# Shaping an antibody against the GabR helix-turn-helix domain

The target was the GntR-type helix-turn-helix domain of GabR, a *Bacillus subtilis* transcriptional regulator: DYIYQQIYQKLKKEILSRNLLPHSKVPSKRELAENLKVSVNSVNSAYQQLLAEGYLYAIERKGFFVEEL

The binder began as this antibody Fv: VH: QVQLVESGGGVVRPGRSLRLSCAASGFTFSDYDFNWVRQAPGKGLEWVAYIKHVRSATYYRDSVKGRFTISRDDSKNTLYLQMNSLRTEDTAVYYCARGIEESGPGASFSRAMAVWGLGTTVTVSS VL: DIVMTQSPLSLSVTPGEPASISCRSSQSLDILGIVSMLDWYLQKPGHSPQLLIYLASNRFSGVPDRFSGSGSGTEYTLKISRVEAEDVGVYYCMQGLQVPFTFGQGTKLEIK

The predicted pose of the binder on its target:
């Protein structure tokens, strides 16, 4: 598996379990990449997939947030 | 200086209503999440309600759902707790509490309550 | 609901000696394997609570460095390396992972 798919699955699991509450801010791409010791590009790919699938939304200049499903 | 001041507590009979206010100063109110936490006499802390600054999403403990409403008025720098259908078990000191600043490692995850008010006492007795 | 269990419920400590308080959760408080959603508060007699430690191990601004937090998963510890008279009060752990957010029962710290 690509590293970004592992990041995506971890975040999706936390969202679906409600460990990441709706409307909670997720870490910035750089912050998460630093903490997981992965590239920012891998985090970006995971975030883009979560955005496309409706698990996250973005607020300009504020970051990414968990969507209410 | 950062400050939260609660008001609106009092003595009421069961079934009545009270509205608590939490006046905030010394920071940008609209940037923060807020909680209400209560403490019954001689007892521990109990989380009551939480309101996010993003879309004003609200969360409640089950025992107050449908009876209590947390709200915020960012133009007045004020947090509210509307308490309807009060019961004797709601007797407590009520604190408002501001979330932690969203800067720093892992801060976006944190639900820690960094600033607390002095509390306001609600007594529900017949 | 996530149950938080503190031990001991009461401590009596000679000034200058260390103290240790444990907190256990009924399920893991870890998120993404990178942080633990556990905070520590102190409520001094007659005062509102104050934050000591957030995310298991981060000391909040202005908290003396004799306070430290550690742990992950379901087990967490607050340590005071050298207890002072001003440390008297009730200590609470709190989980912030899932609603309802829940506190432990509290640990009362007294000076001998």
């Amino acid at each position: 598996d690509y590293i970004y798919q592992q990041i995506y699955q971890k975040l999706k699991k936390e969202i679906l379990s409600r460990n990441l509450l709706p409307h909670s801010k997720v870490p910035s791409k750089r912050e998460l990449a630093e903490n997981l010791k992965v590239s920012v590009n891998s985090v970006n790919s995971a975030y883009q997939q979560l955005l496309a699938e409706g698990y996250l939304y973005a607020i300009e200049r504020k970051g990414f947030f968990v969507e209410e499903l | 200086q950062v400050q939260l001041v609660e008001s609106g507590g009092g003595v009421v009979r069961p079934g009545r209503s009270l509205r608590l206010s939490c006046a905030a100063s010394g920071f940008t109110f609209s940037d923060y999440d807020f909680n209400w936490v209560r403490q019954a006499p001689g007892k521990g802390l109990e989380w009551v309600a939480y309101i996010k600054h993003v879309r004003s999403a609200t969360y409640y403990r089950d025992s107050v759902k449908g009876r209590f409403t947390i709200s915020r008025d960012d133009s007045k720098n004020t947090l509210y707790l509307q308490m309807n259908s009060l019961r004797t078990e709601d007797t407590a000191v009520y604190y408002c509490a501001r979330g932690i600043e969203e800067s720093g490692p892992g801060a976006s995850f944190s639900r820690a309550m960094a600033v607390w008010g002095l509390g306001t006492t609600v007594t529900v007795s017949s | 609901d996530i149950v938080m269990t503190q031990s001991p419920l009461s401590l009596s400590v000679t000034p200058g000696e260390p103290a240790s308080i444990s907190c256990r959760s009924s399920q893991s408080l870890d998120i993404l394997g990178i942080v633990s959603m556990l905070d520590w508060y102190l409520q001094k007699p007659g005062h509102s609570p104050q934050l000591l430690i957030y995310l298991a191990s981060n000391r909040f601004s202005g908290v003396p460095d004799r306070f430290s937090g550690s742990g992950s998963g379901t087990e967490y510890t607050l340590k005071i390396s050298r207890v002072e008279a001003e440390d008297v009060g009730v200590y609470y752990c709190m989980q912030g992972l899932q609603v309802p957010f829940t506190f432990g029962q509290g640990t009362k710290l007294e000076i001998k």

Heavy- and light-chain residues carry the prefixes H: and L:, while target residues have none. Numbering is sequential along each chain, not by an antibody scheme.

The site centered on a target loop running from Arg18 to Pro27, flanked by helices bearing Glu14, Glu31 and Asn35 and strands bearing Tyr57 and Phe65. Among the antibody's binding loops (CDRs), L1 lay against the helices, H2 reached the strands, and both joined H3 and L3 around the central loop.

Each candidate was made from, and compared with, the best design so far, called the reference. However plausible they look, all structures and binding effects here were computed, not measured.

## 1. Heavy 106 and 109, light 34

H:p.Gly106His + H:p.Phe109Met + L:p.Ile34Val was predicted to leave stability about unchanged. The histidine added contact with Glu31 and a hydrogen bond to Asn35, but the methionine lost Leu20 and the shorter valine lost Leu36. Gains and losses may have canceled.

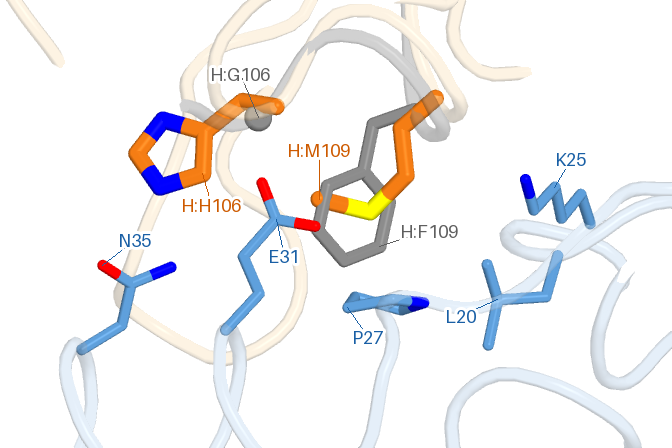
H:p.Phe109Met and H:p.Gly106His near Leu20, Pro27, Glu31 and Asn35, with old side chains gray, new ones orange and target residues blue. The close-ups each come from a single predicted structure, whose polar contacts are dashed; some don't hold up in repeat predictions, and the text doesn't count them.

## 2. Heavy 107, light 31 and 98

H:p.Ala107Leu + L:p.Ile31Leu + L:p.Gln98Lys was expected neither to help nor to hurt. Both light-chain positions kept their partners, and H:Leu107 only grazed Glu31, as alanine had. The salt bridge from H:Arg55 to Glu67 disappeared without evident net cost.

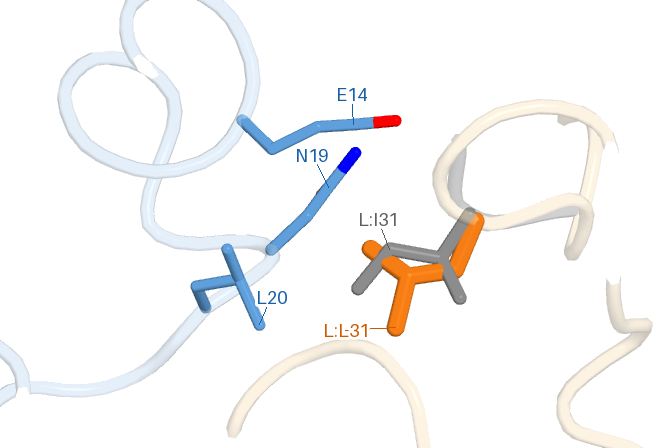
L:p.Ile31Leu beside Glu14, Asn19 and Leu20.

## 3. Light 30, 32 and 97

L:p.Asp30Asn + L:p.Leu32Thr + L:p.Leu97Arg was predicted to destabilize the complex severely. L:Leu32 had nestled against Lys10, Leu11 and Glu14, and L:Leu97 against Asn19. Polar replacements may have spoiled that packing, but no reliable structure emerged to show which mutation mattered.

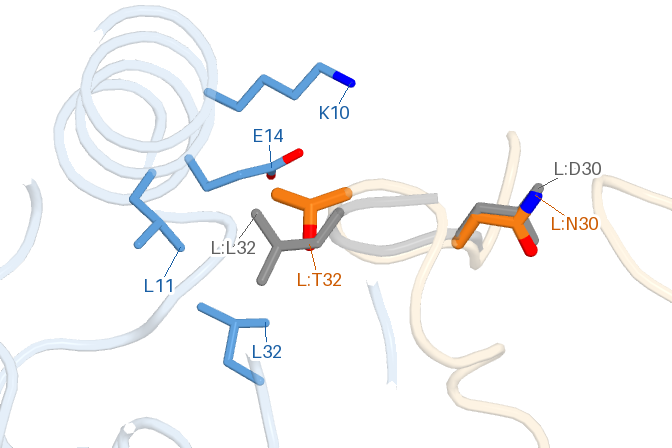
L:p.Leu32Thr and L:p.Asp30Asn with the target's Lys10, Leu11, Glu14 and Leu32.

## 4. Light 33

L:p.Gly33Asp made little predicted difference. Aspartate formed a salt bridge with Lys10 where glycine had no steady partner. Pairing charges means shedding bound water, which may have offset the attraction.

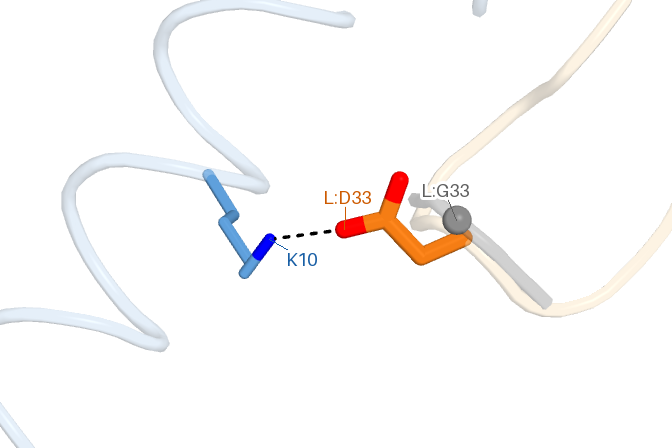
L:p.Gly33Asp beside Lys10.

## 5. Heavy 55 and 109, light 34

H:p.Arg55Ile + H:p.Phe109Gly + L:p.Ile34Leu was expected to hurt badly, and the complex could not be modeled with confidence. The mutations removed the charge paired with Glu67, deleted the ring covering Leu20 and Pro27, and reshaped the side chain touching Asn35 and Leu36. Any of these could have contributed.

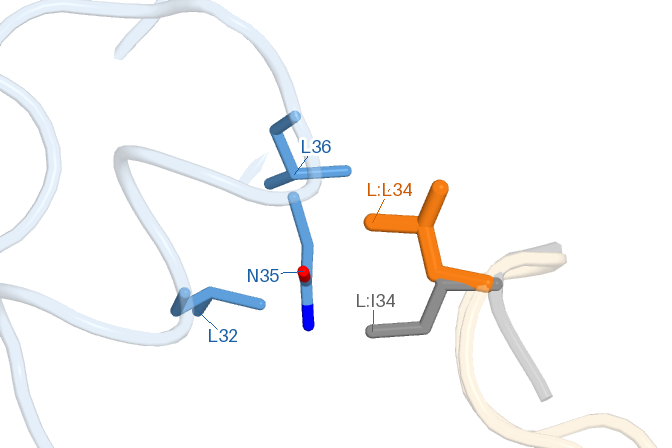
L:p.Ile34Leu with the target's Leu32, Asn35 and Leu36.

## 6. Heavy 52, light 31

H:p.Lys52Ile + L:p.Ile31Leu was predicted to stabilize the complex and became the reference. H:Ile52 touched both His23 and Ser24, whereas lysine had reached only His23. L:Leu31 retained Glu14, Asn19 and Leu20, and H:Tyr50 newly met Leu21. Sparing a lysine from partial burial might explain the gain, though neither mutation was tested alone.

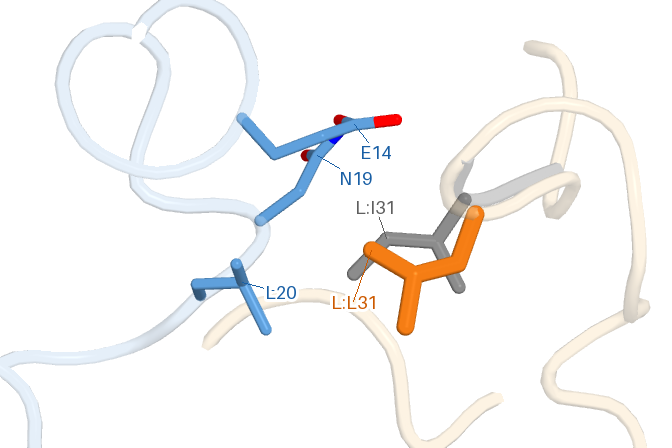
L:p.Ile31Leu among Glu14, Asn19 and Leu20.

## 7. Heavy 52, 53 and 55

With H:p.Ile52Gln + H:p.His53Gln + H:p.Arg55Glu, predicted stability stayed level. H:Gln52 exchanged packing for hydrogen bonds to Ser24 and the Pro22 backbone, and H:Gln53 found no lasting partner. H:Glu55 left Tyr57 and Glu67 for His23, a loss the new bonds perhaps balanced.

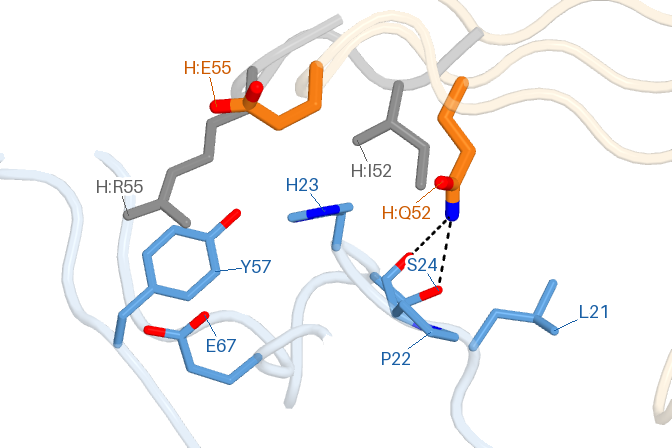
H:p.Ile52Gln and H:p.Arg55Glu near Pro22, His23, Ser24, Tyr57 and Glu67.

## 8. Heavy 106

H:p.Gly106Leu was expected to help and was carried forward. Glycine had offered only a backbone hydrogen bond to Glu31. Leucine kept it and laid a side chain across Pro27, Glu31 and Asn35, while H:Phe109 shifted from the latter two back to Leu20. This single mutation earned the credit, probably by filling space between the target's loop and helix.

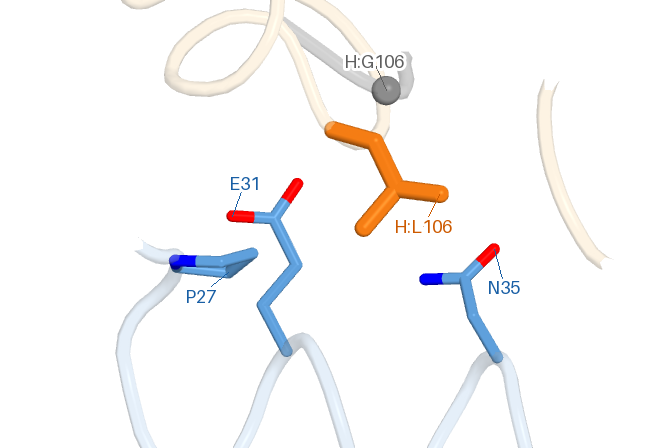
H:p.Gly106Leu against Pro27, Glu31 and Asn35.

## 9. Heavy 102 and 109, light 30

H:p.Glu102Gln + H:p.Phe109Leu + L:p.Asp30Val was predicted to stabilize the complex slightly, making it the new reference. H:Gln102 replaced a salt bridge to Lys25 with a hydrogen bond, H:Leu109 kept Pro27 but lost Leu20, and L:Val30 merely brushed Glu14, like aspartate. These contacts did not explain the gain.

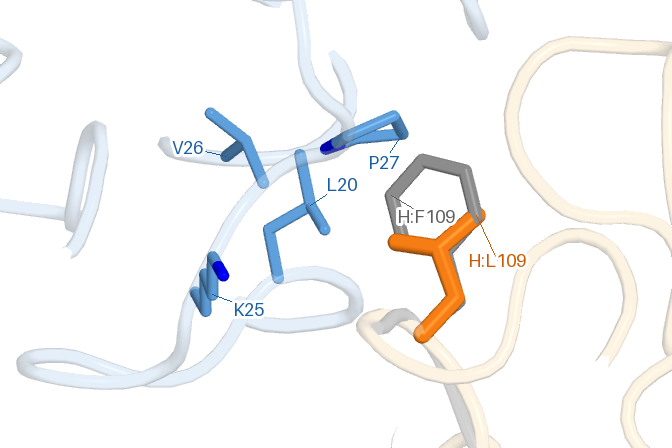
H:p.Phe109Leu near Leu20, Lys25, Val26 and Pro27.

## 10. Heavy 109 and 111

H:p.Leu109Phe + H:p.Arg111Lys came out neutral in the prediction. The restored ring regained Leu20, while lysine gave up arginine's hydrogen bond to the Asn19 backbone and most of its contact with Leu21.

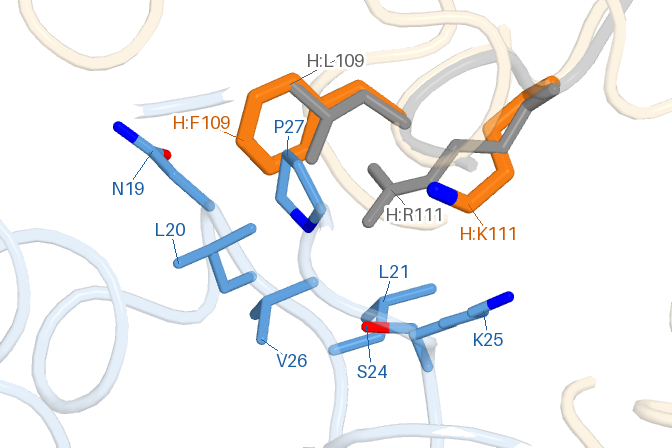
H:p.Leu109Phe and H:p.Arg111Lys with Asn19, Leu20, Leu21 and Pro27.

## 11. Light 97

L:p.Leu97Ser was expected to change little. Leucine had rested against Asn19, and serine hydrogen-bonded to it instead, suggesting that either kind of contact could serve.

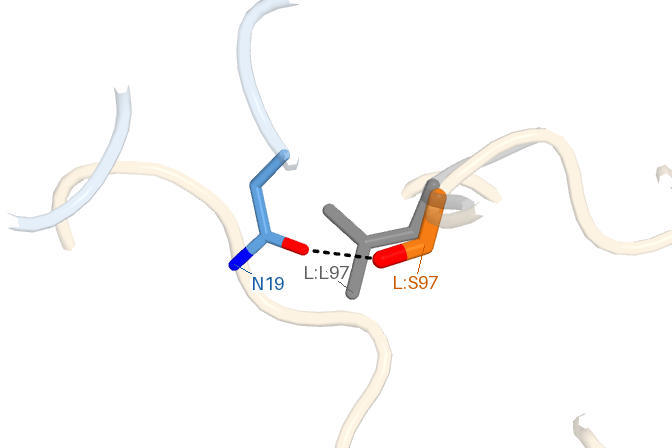
L:p.Leu97Ser beside Asn19.

## 12. Heavy 52, 102 and 105

H:p.Ile52Pro + H:p.Gln102Tyr + H:p.Pro105Asp was predicted to destabilize the complex slightly. H:Pro52 lost Ser24, H:Tyr102 leaned on Lys25 without glutamine's hydrogen bond, and H:Leu106 lost its backbone bond to Glu31. Because proline restricts the backbone, adding one and removing another may have altered both loops.

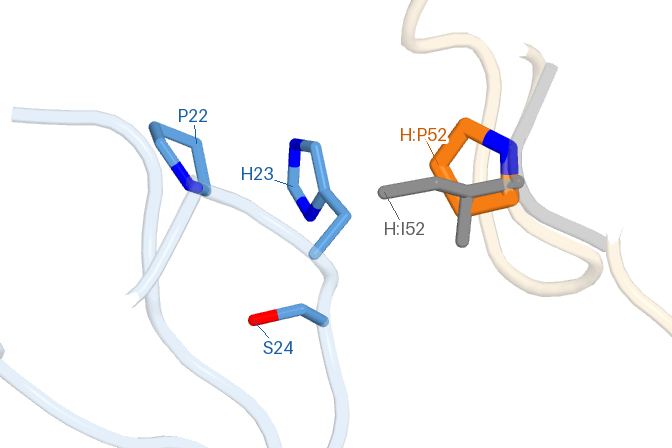
H:p.Ile52Pro near Pro22, His23 and Ser24.

## 13. Heavy 54 and 59

For H:p.Val54Trp + H:p.Tyr59Met, no clear effect was predicted. Tryptophan kept valine's contacts with Tyr57, Ile59 and Phe65 and added a hydrogen bond to the His23 backbone. Methionine stayed on Leu21 but, lacking tyrosine's hydroxyl, lost the bond to the Pro22 backbone.

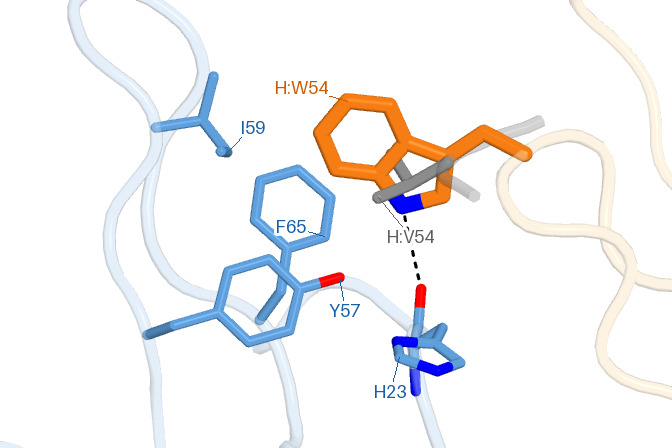
H:p.Val54Trp among His23, Tyr57, Ile59 and Phe65.

## 14. Heavy 33, 53 and 101

H:p.Asp33Asn + H:p.His53Tyr + H:p.Glu101Asp roughly matched the reference in predicted stability. None of the original residues had steadily touched the target, and only the tyrosine gained a partner, Phe65. These positions appeared peripheral.

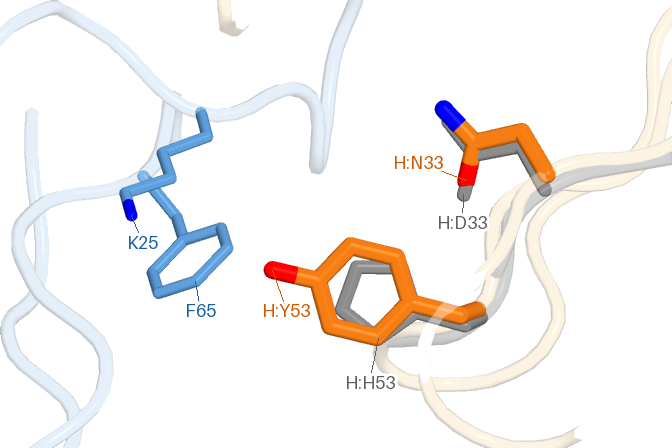
H:p.His53Tyr and H:p.Asp33Asn with Lys25 and Phe65.

## 15. Heavy 111

H:p.Arg111Thr was expected to be about neutral. Threonine lost arginine's contacts with Asn19 and Leu21, and H:Leu106 lost its packing against Pro27 and Glu31, although H:Pro105 reached Glu31. The contacts left this tolerance unexplained.

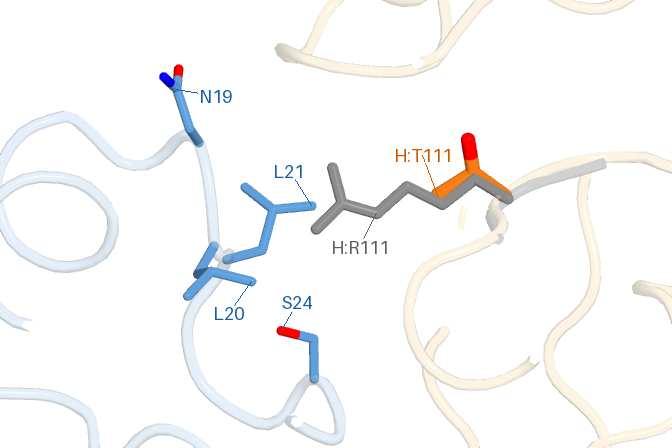
H:p.Arg111Thr near Asn19, Leu20, Leu21 and Ser24.

## 16. Heavy 54 and 104

H:p.Val54Met + H:p.Gly104Asn was predicted neither to stabilize nor to destabilize the complex. Methionine lost Tyr57 but still covered Ile59 and Phe65, and asparagine gave up only a glancing contact with Glu31.

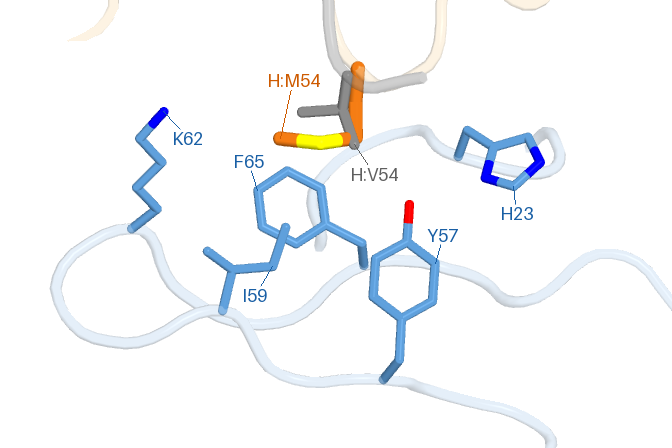
H:p.Val54Met near Tyr57, Ile59 and Phe65.

## The resulting design

Candidate 9 was the best overall, with a complex predicted to be far more stable than the starting one. It carried H:p.Lys52Ile + H:p.Glu102Gln + H:p.Gly106Leu + H:p.Phe109Leu + L:p.Asp30Val + L:p.Ile31Leu, and its interface was modeled confidently.

Final sequence: VH: QVQLVESGGGVVRPGRSLRLSCAASGFTFSDYDFNWVRQAPGKGLEWVAYIIHVRSATYYRDSVKGRFTISRDDSKNTLYLQMNSLRTEDTAVYYCARGIEQSGPLASLSRAMAVWGLGTTVTVSS VL: DIVMTQSPLSLSVTPGEPASISCRSSQSLVLLGIVSMLDWYLQKPGHSPQLLIYLASNRFSGVPDRFSGSGSGTEYTLKISRVEAEDVGVYYCMQGLQVPFTFGQGTKLEIK

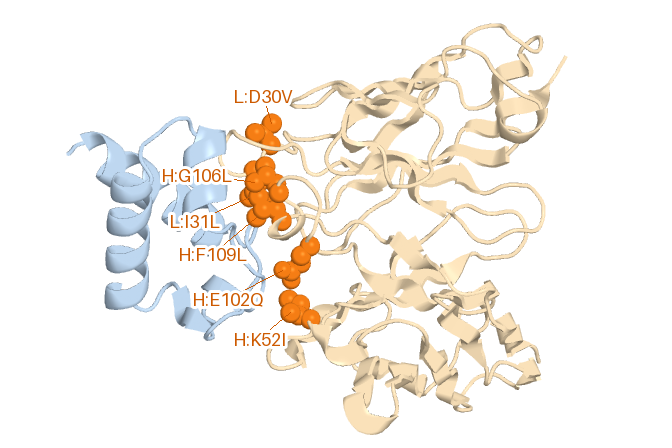
The final complex, with the target pale blue, the binder pale orange and mutated side chains as orange spheres.

## What this target wants from a binder

The predictions favored aliphatic side chains around the central loop. The clearest case was H:Leu106, spanning Pro27, Glu31 and Asn35. H:Ile52 beside His23 and Ser24, and L:Leu31 beside Asn19 and Leu20, were favored as a pair.

The rest of the modeled interface relied on nonpolar L:Leu32 and L:Ile34 against the helices, H:Tyr50, H:Tyr59 and L:Val99 around Leu21, and a hydrophobic residue at H:54 over the strands. Leucine, phenylalanine or methionine at H:109 could cover Pro27. Polar H:Gln102 and L:Gln98 supplied hydrogen bonds to Lys25 and Asn19, while L:97 and H:111 tolerated small polar residues.

The predictions argued against polar replacements at L:32 and L:97 together, against stripping H:109 to glycine while removing H:Arg55, and mildly against changing loop prolines, though each warning came from a triple mutation. An extra salt bridge or hydrogen bond alone brought no expected benefit.